Interviewer: The target is an HPt domain-containing protein from Rhodobacterales.

Target sequence: MFDLTNDTMTSIRAFMATHSEAVQNAAYLLGGQPALRKAQSLLDEIASALVLTRHLTAQLLNLHALLSLQNAHCDDTIEAACFANLDPASPIVEEICVLCDELECELLKLEDTELSTALSFRLAA

Starting minibinder sequence: SVYFSDAQDREMVRSFLDYFRPYLTEEELRILESDEADLETQLRVYETNEELASRSSFVINFLRITVN

Structure prediction before any mutation:
Amino acid sequence: MFDLTNDTMTSIRAFMATHSEAVQNAAYLLGGQPALRKAQSLLDEIASALVLTRHLTAQLLNLHALLSLQNAHCDDTIEAACFANLDPASPIVEEICVLCDELECELLKLEDTELSTALSFRLAA
Amino acid sequence: SVYFSDAQDREMVRSFLDYFRPYLTEEELRILESDEADLETQLRVYETNEELASRSSFVINFLRITVN
């Protein structure tokens, strides 16, 4: 098991700071105002975090689930409505794809067994 | 799909190729660039390539929703 150190938090913190605007734009497009508010809360909390808590891990996994369209097939959800309104020709869709991949890579680097296992199940499914 | 025309879906798949190209074999790339391969076949490329499966959650789920 790899211990989550300041170096590990430095990478995910830097990623989130660098992509703050992209994360917010994607969250709004894929999940509306509620998802945007959750993304803003995550961005604020991770900017000052010293360690990766279970709360932050859950927020990061929820952001990944949003960006990866994990729940967009579920009828009667805001995510499904947002998906139906996407313009697939828009450059923002490719940008979300790239953002999701890069977040995925960052989360796999954290070597938190619970987080790695959760992502591995989603990728294998 | 209910959401997008087949032409829109194919354009979408092609737009992702530049980003994922370094992780694809020549055969996989041929399938993803083909006008003849259906979207289910293209989805299978992303699902079965070990490097793509760990890097392409958005594309996989986009295609799963559209090919349903």
């Amino acid at each position: 098991m790899f211990d989550l150190t300041n170096d590990t938090m430095t990478s995910i913190r830097a990623f989130m700071a660098t992509h703050s605007e992209a994360v917010q734009n994607a969250a709004y497009l894929l999940g509306g105002q509620p998802a945007l508010r959750k993304a803003q809360s995550l961005l604020d909390e991770i900017a000052s975090a010293l360690v990766l808590t279970r709360h932050l891990t859950a927020q990061l996994l929820n952001l990944h689930a949003l960006l990866s369209l994990q729940n967009a097939h579920c009828d009667d959800t805001i995510e499904a409505a947002c998906f139906a309104n996407l313009d697939p020709a828009s450059p923002i869709v490719e940008e979300i794809c790239v953002l999701c991949d890069e977040l995925e890579c960052e989360l796999l680097k954290l070597e938190d067994t619970e987080l790695s296992t959760a992502l591995s199940f989603r990728l294998a499914a | 799909s209910v959401y997008f025309s087949d032409a829109q879906d194919r354009e979408m798949v092609r737009s992702f190729l530049d980003y994922f190209r370094p992780y694809l074999t020549e055969e996989e790339l041929r399938i993803l660039e083909s006008d003849e391969a259906d979207l289910e076949t293209q989805l299978r490329v992303y699902e079965t390539n070990e490097e793509l499966a760990s890097r392409s959650s958005f594309v996989i789920n986009f295609l799963r929703i559209t090919v349903n």

Designer: However plausible they seem, all the structures and binding effects here are computed predictions, not measurements.

Interviewer: The first mutant changes the binder by Y19A. What does that remove?

Designer: A helix 1 tyrosine that lies against target V98 and D101 and hydrogen-bonds to D101. Predicted affinity decreases sharply. Alanine only grazes V98, and binder R55 also loses its salt bridge to D101, so the tyrosine probably helps organize this patch. The start remains the working design.

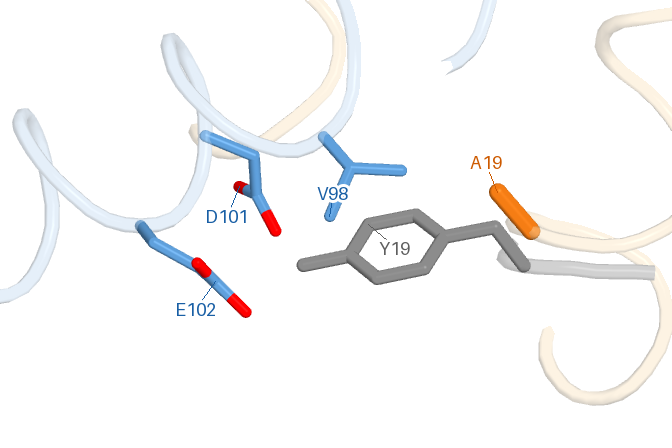
Y19A beside target V98, D101 and E102, with the old side chain gray, the new one orange and target residues blue. These views use one predicted model apiece and draw its polar contacts as dashes; the text goes by what most predictions agree on, which may be fewer bonds.

Interviewer: What about Y3L, S54W and S57Y together?

Designer: Binder Y3, in the opening loop, rests on target F83 and A84. In helix 4, S54 skims target E104, L108 and L123, and S57 hydrogen-bonds to E104. This is a far poorer predicted binder, with no reliable placement on the target. Two large rings may crowd the serines' space, but no edit is isolated.

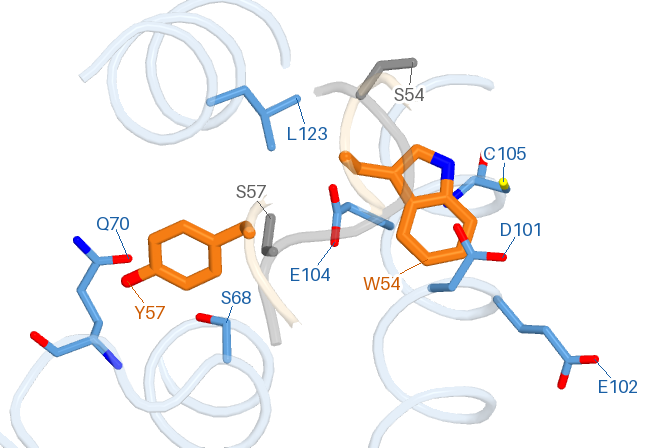
S57Y and S54W laid onto the earlier pose, near target S68, E104 and L123.

Interviewer: And Q8M, F58W and I65L?

Designer: Binder Q8 touches target P88, and binder I65 meets target A72, H73 and F83. F58, on the binder's helix 4, fills a hydrophobic patch of target L69, V93, I96, C97 and C100. The combination is predicted to destabilize the complex greatly, and no convincing pose emerges. Tryptophan could be too bulky, though the other edits may contribute.

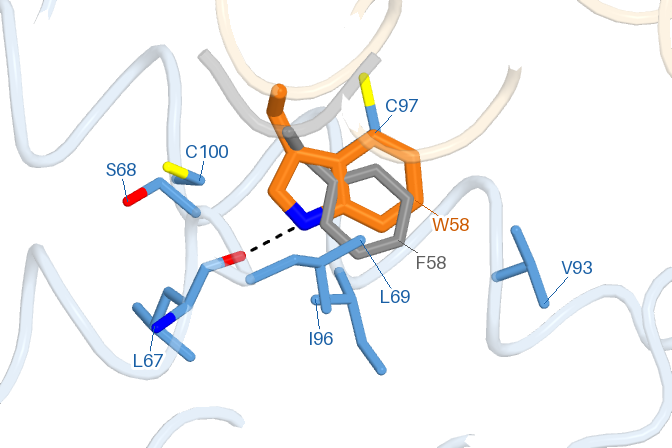
F58W among target L69, V93, I96, C97 and C100.

Interviewer: How does N61L fare alone?

Designer: This helix 4 asparagine hydrogen-bonds to the backbone of target S68 and touches L69. The mutant is expected to be a much weaker binder, and its position is uncertain. Leucine's side chain cannot form that bond, which suggests polarity matters here.

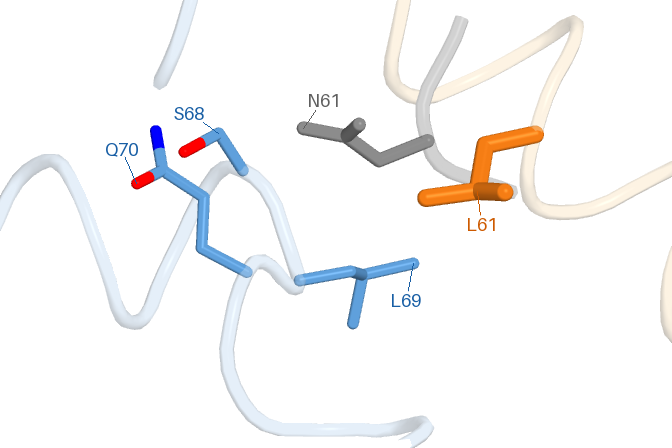
N61L beside target S68, L69 and Q70.

Interviewer: What happens with V2P and S15R?

Designer: Binder V2, in the loop, has no lasting contact, and S15 in helix 1 just reaches target E94. Predicted affinity increases, and both edits enter the working design. Proline still has no steady partner, while arginine hydrogen-bonds to the backbone of target A89 and lies along P91 and E94. Its reach is the likelier explanation, though the edits aren't separated.

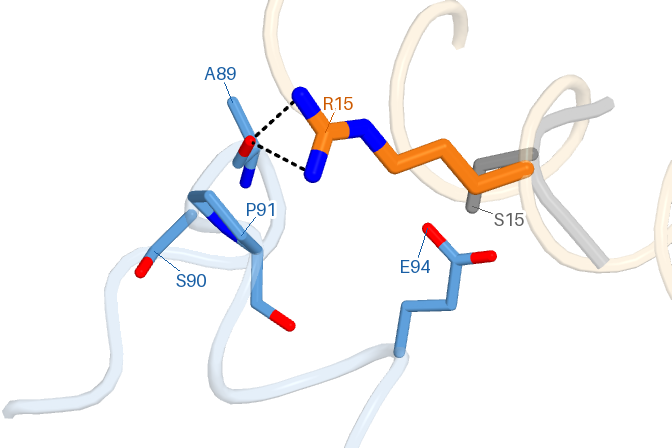
S15R near target A89, P91 and E94.

Interviewer: On that design, what does E11V do?

Designer: Binder E11, in helix 1, leans on target A89. The edit is predicted to impair binding severely. Valine makes no steady contact, and binder F4 and Q8 lose their packing on target F83 and P88, despite gains along helix 4. A short, branched residue may both lack reach and suit the helix poorly.

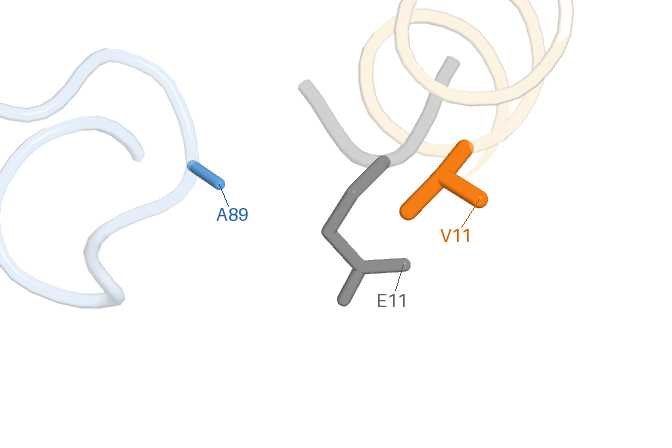
E11V beside target A89.

Interviewer: And Q8A with S54N?

Designer: In the working design, Q8 touches target P88 and hydrogen-bonds to D87, while binder S54 makes only glancing contacts. Predicted affinity is essentially unchanged, and neither edit is kept. Asparagine settles against target L108 and L123, but alanine hardly engages, and binder Y3 and F4 come off target F83. Gains and losses may cancel.

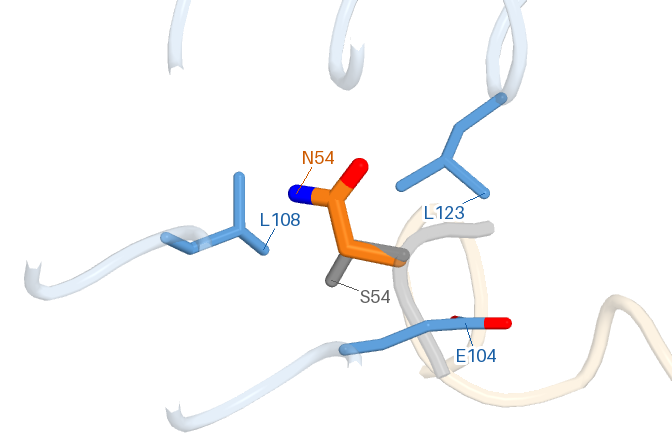
S54N near target E104, L108 and L123.

Interviewer: What about F58Q with R64E?

Designer: Binder F58 occupies the hydrophobic patch, and R64, further along helix 4, hydrogen-bonds to the backbone of target A125. The result is a much poorer predicted binder without a dependable pose. Polar glutamine probably suits that patch badly, although the charge reversal could also matter.

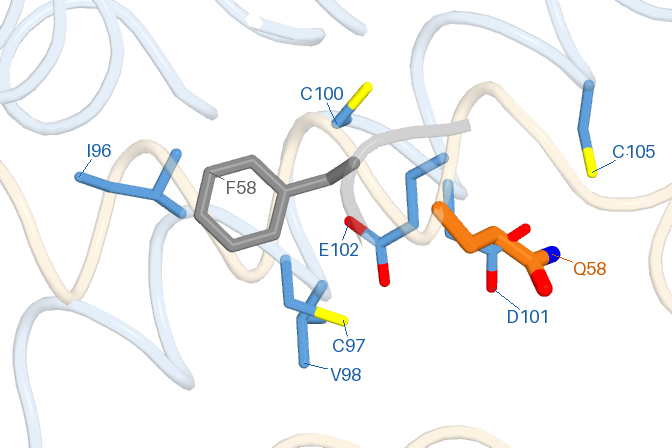
F58Q laid onto the earlier pose, near target I96, C97 and C100.

Interviewer: How do Q8S, R55E and R64V behave?

Designer: Binder Q8 meets target D87 and P88, binder R55 pairs with target D101, and binder R64 bonds to target A125. These edits are predicted to destabilize the complex substantially. The pose shifts, serine and valine make only faint contacts, and glutamate has no steady one. New hydrogen bonds elsewhere apparently don't compensate. Repulsion from D101 is one plausible cause.

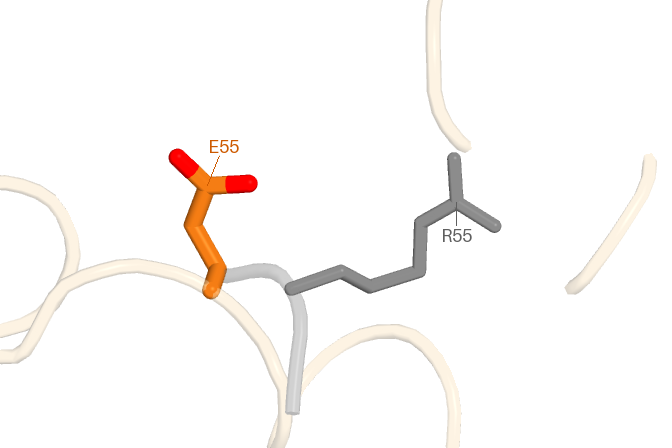
R55E with the old binder laid onto the new pose and no target residue close enough to draw.

Interviewer: And Y3W, S57L and R64Y?

Designer: The old residues contact target F83 and A84, E104, and A125, respectively. Predicted affinity decreases steeply. Neither new ring finds a steady partner, and leucine trades the E104 hydrogen bond for packing against target S68, R122 and L123. Binder F4 also leaves target F83. The added packing seems not to repay the losses.

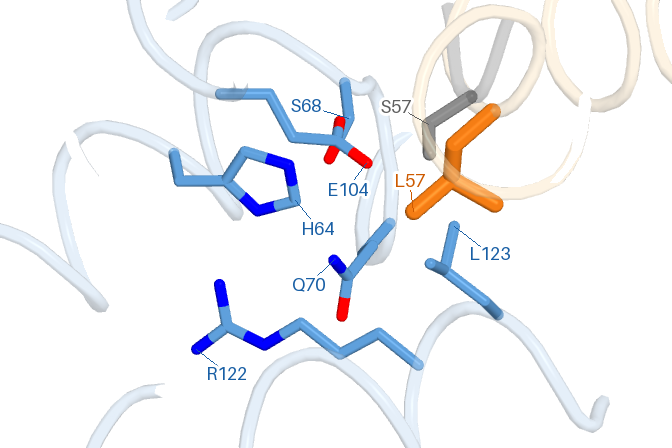
S57L near target S68, E104, R122 and L123.

Interviewer: What do F4L and F58I do?

Designer: Binder F4, in the loop, covers target F83 and P88, while binder F58 sits in the hydrophobic patch. A far weaker binder is expected, and its placement is unresolved. Both replacements are hydrophobic, so size or shape probably matters at one or both positions.

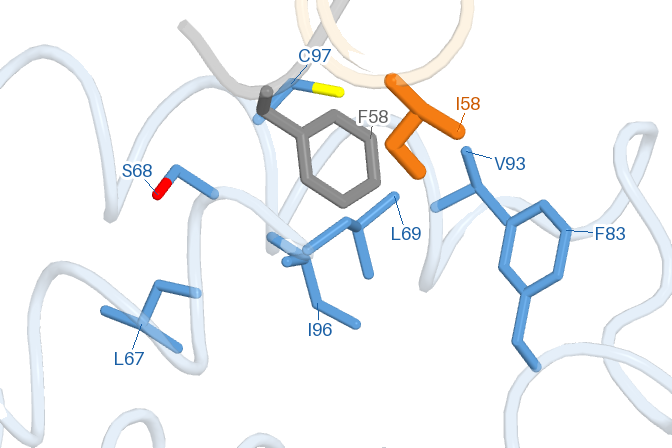
F58I among target L69, V93, I96 and C97.

Interviewer: How about M12Y with F16L?

Designer: Both sit in helix 1, M12 against target P88 and F16 against target V93 and C97. The pair is predicted to impair binding heavily. Tyrosine contacts V93 instead of P88, leucine meets target E94 and C97, and binder N61 loses target L69. The larger residue at 12 may disturb the fit, but that effect isn't isolated.

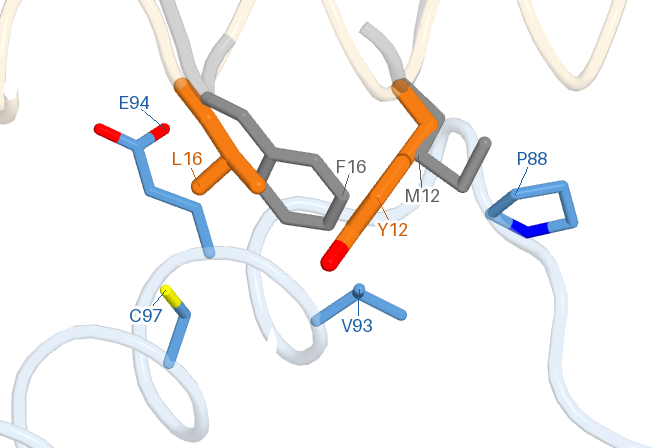
F16L and M12Y near target P88, V93, E94 and C97.

Interviewer: And Y19L?

Designer: It replaces the tyrosine on target V98 and D101, and gives a poorer predicted binder. Leucine lies toward target E94 and C97, with no hydrogen bond to D101. The penalty is milder than alanine's on the starting design, perhaps because leucine still provides some packing.

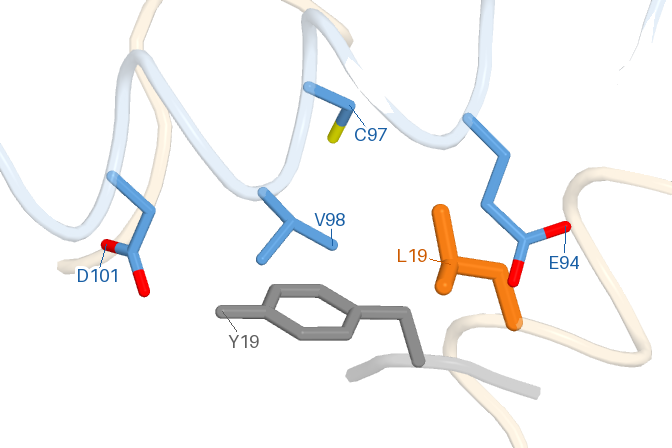
Y19L near target E94, C97, V98 and D101.

Interviewer: What does M12S do?

Designer: The methionine's partner is target P88, and without it predicted affinity decreases greatly. No trustworthy pose remains. Small, polar serine presumably cannot cover the proline ring, and methionine may also support the binder's own fold.

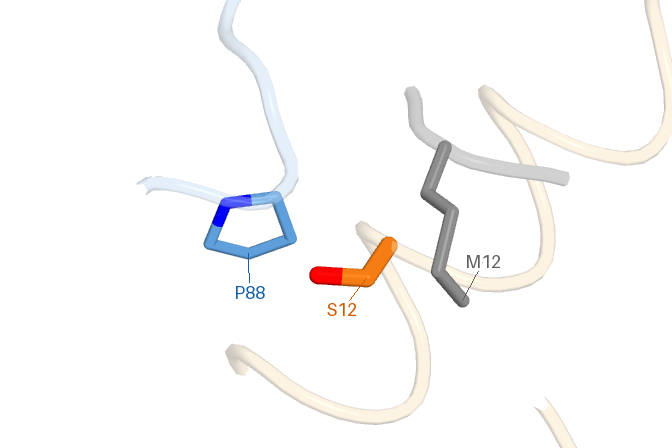
M12S beside target P88.

Interviewer: What about F4N, R15A and S57E?

Designer: Binder F4 rests on target F83 and P88, binder R15 reaches target A89, P91 and E94, and binder S57 bonds to target E104. This mutant is expected to be a much weaker binder. Positions 4 and 15 disengage, as does binder Y3. Glutamate touches target S68 and L123 and bonds to E104 through its backbone. Shedding several contacts at once probably outweighs that.

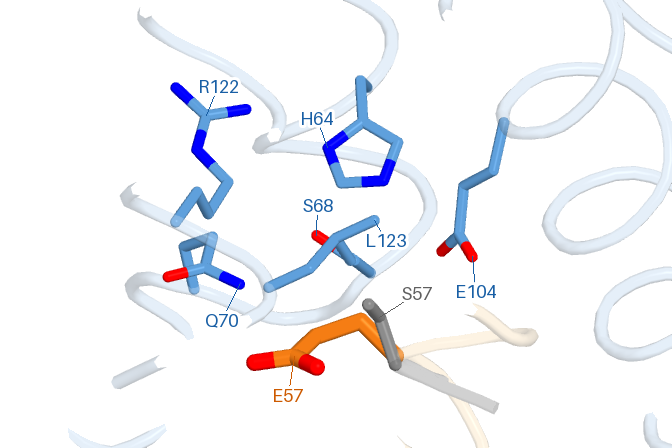
S57E near target S68, E104 and L123.

Interviewer: And F16Q?

Designer: The phenylalanine lies on target V93 and C97. The edit is predicted to stabilize the complex, and it joins the working design. Glutamine rests against target E94 and C97, and binder R15 gains packing on target A89. A polar group may suit the acidic E94 neighborhood. Leucine made similar contacts alongside M12Y, so contacts alone don't explain the gain.

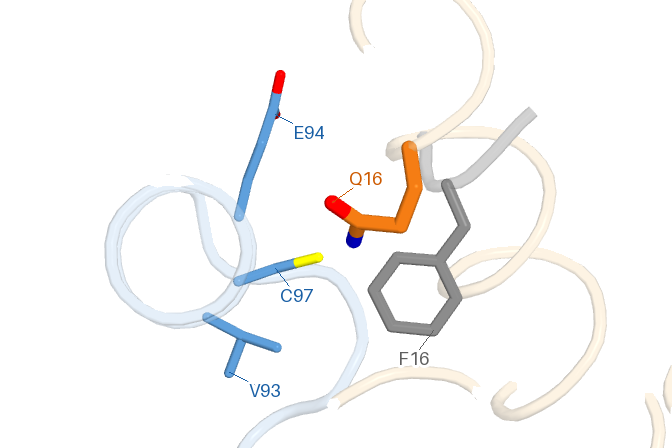
F16Q near target V93, E94 and C97.

Interviewer: How do Y19K and F58M fare?

Designer: They replace the tyrosine on target V98 and D101 and the ring in the hydrophobic patch. Together they are predicted to impair binding. Lysine forms a salt bridge with D101, but binder R55 loses its own. Methionine meets target S68, L69, I96 and C97, missing V93 and C100. Competition for D101 and a less filled patch could each contribute.

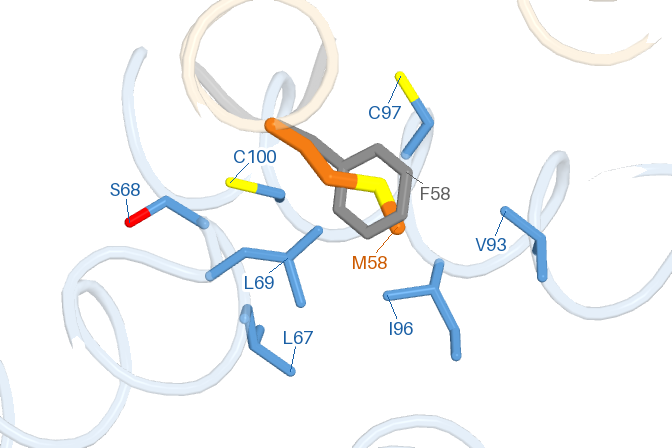
F58M among target L69, V93, I96, C97 and C100.

Interviewer: What happens with I65E?

Designer: This helix 4 isoleucine now sits against target A72 and F83. Predicted affinity decreases drastically. The binder adopts a different pose, with glutamate just brushing target K38 and H55. A charge is probably costly against the original nonpolar surface.

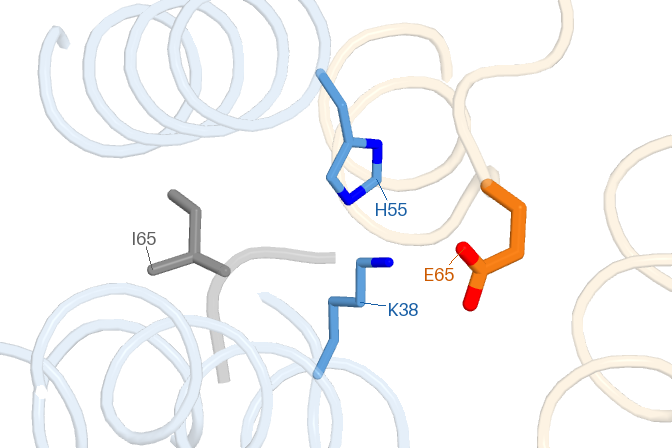
I65E near target K38 and H55, with the old binder laid onto the new pose.

Interviewer: And P2K, D38S and S54K?

Designer: Binder loop residues P2 and D38 have no steady target contact, and S54 skims target E104, L108 and L123. The mutant is a better predicted binder, so all three edits are kept. Binder K2 forms a salt bridge with target D75, S38 remains unengaged, and K54 only grazes E104. Added positive charge may suit this acidic surface, though no single edit can be credited.

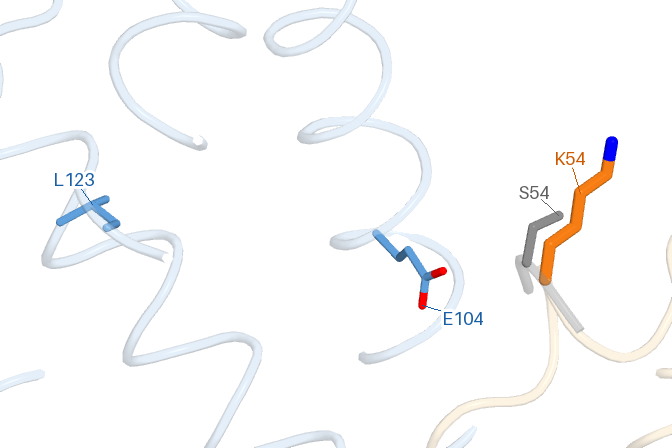
S54K near target E104 and L123.

Interviewer: Which design comes out best overall?

Designer: That one, carrying V2K, S15R, F16Q, D38S and S54K relative to the start. It is expected to be a far stronger binder than the start, and its interface is modelled with confidence.

Final sequence: SKYFSDAQDREMVRRQLDYFRPYLTEEELRILESDEASLETQLRVYETNEELAKRSSFVINFLRITVN

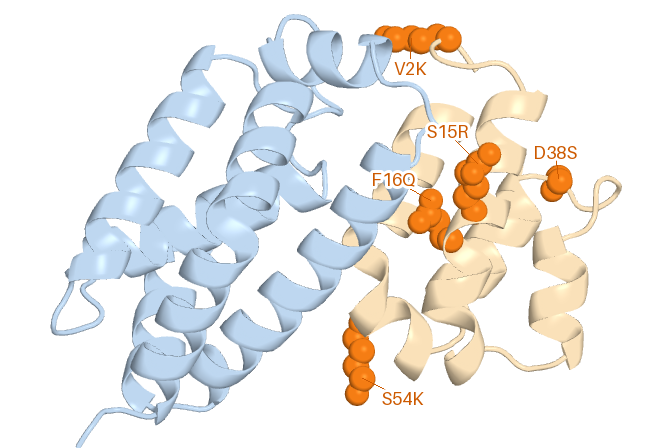
The final complex, with the target pale blue, the binder pale orange and side chains that differ from the start as orange spheres.

Interviewer: So what does this target want from a binder?

Designer: The predictions favor well-fitted hydrophobic groups: binder F58 in the target patch around L69, I96 and C97, binder Y3, F4, F62 and I65 around target F83, and binder M12 on target P88.

Around these, they favor specific polar partners: binder Y19 and R55 for target D101, binder S57 for target E104, and binder N61 and R15 for the backbones of target S68 and A89. Glutamine is preferred to phenylalanine at binder position 16, and lysine at 2 can reach target D75.

They argue against shrinking binder positions 12 or 19, putting valine at 11 or leucine at 61, and placing an acid at 65. Less certainly, because those edits come in combinations, they also disfavor an acid at 55 and replacing the rings at 3, 4 or 58.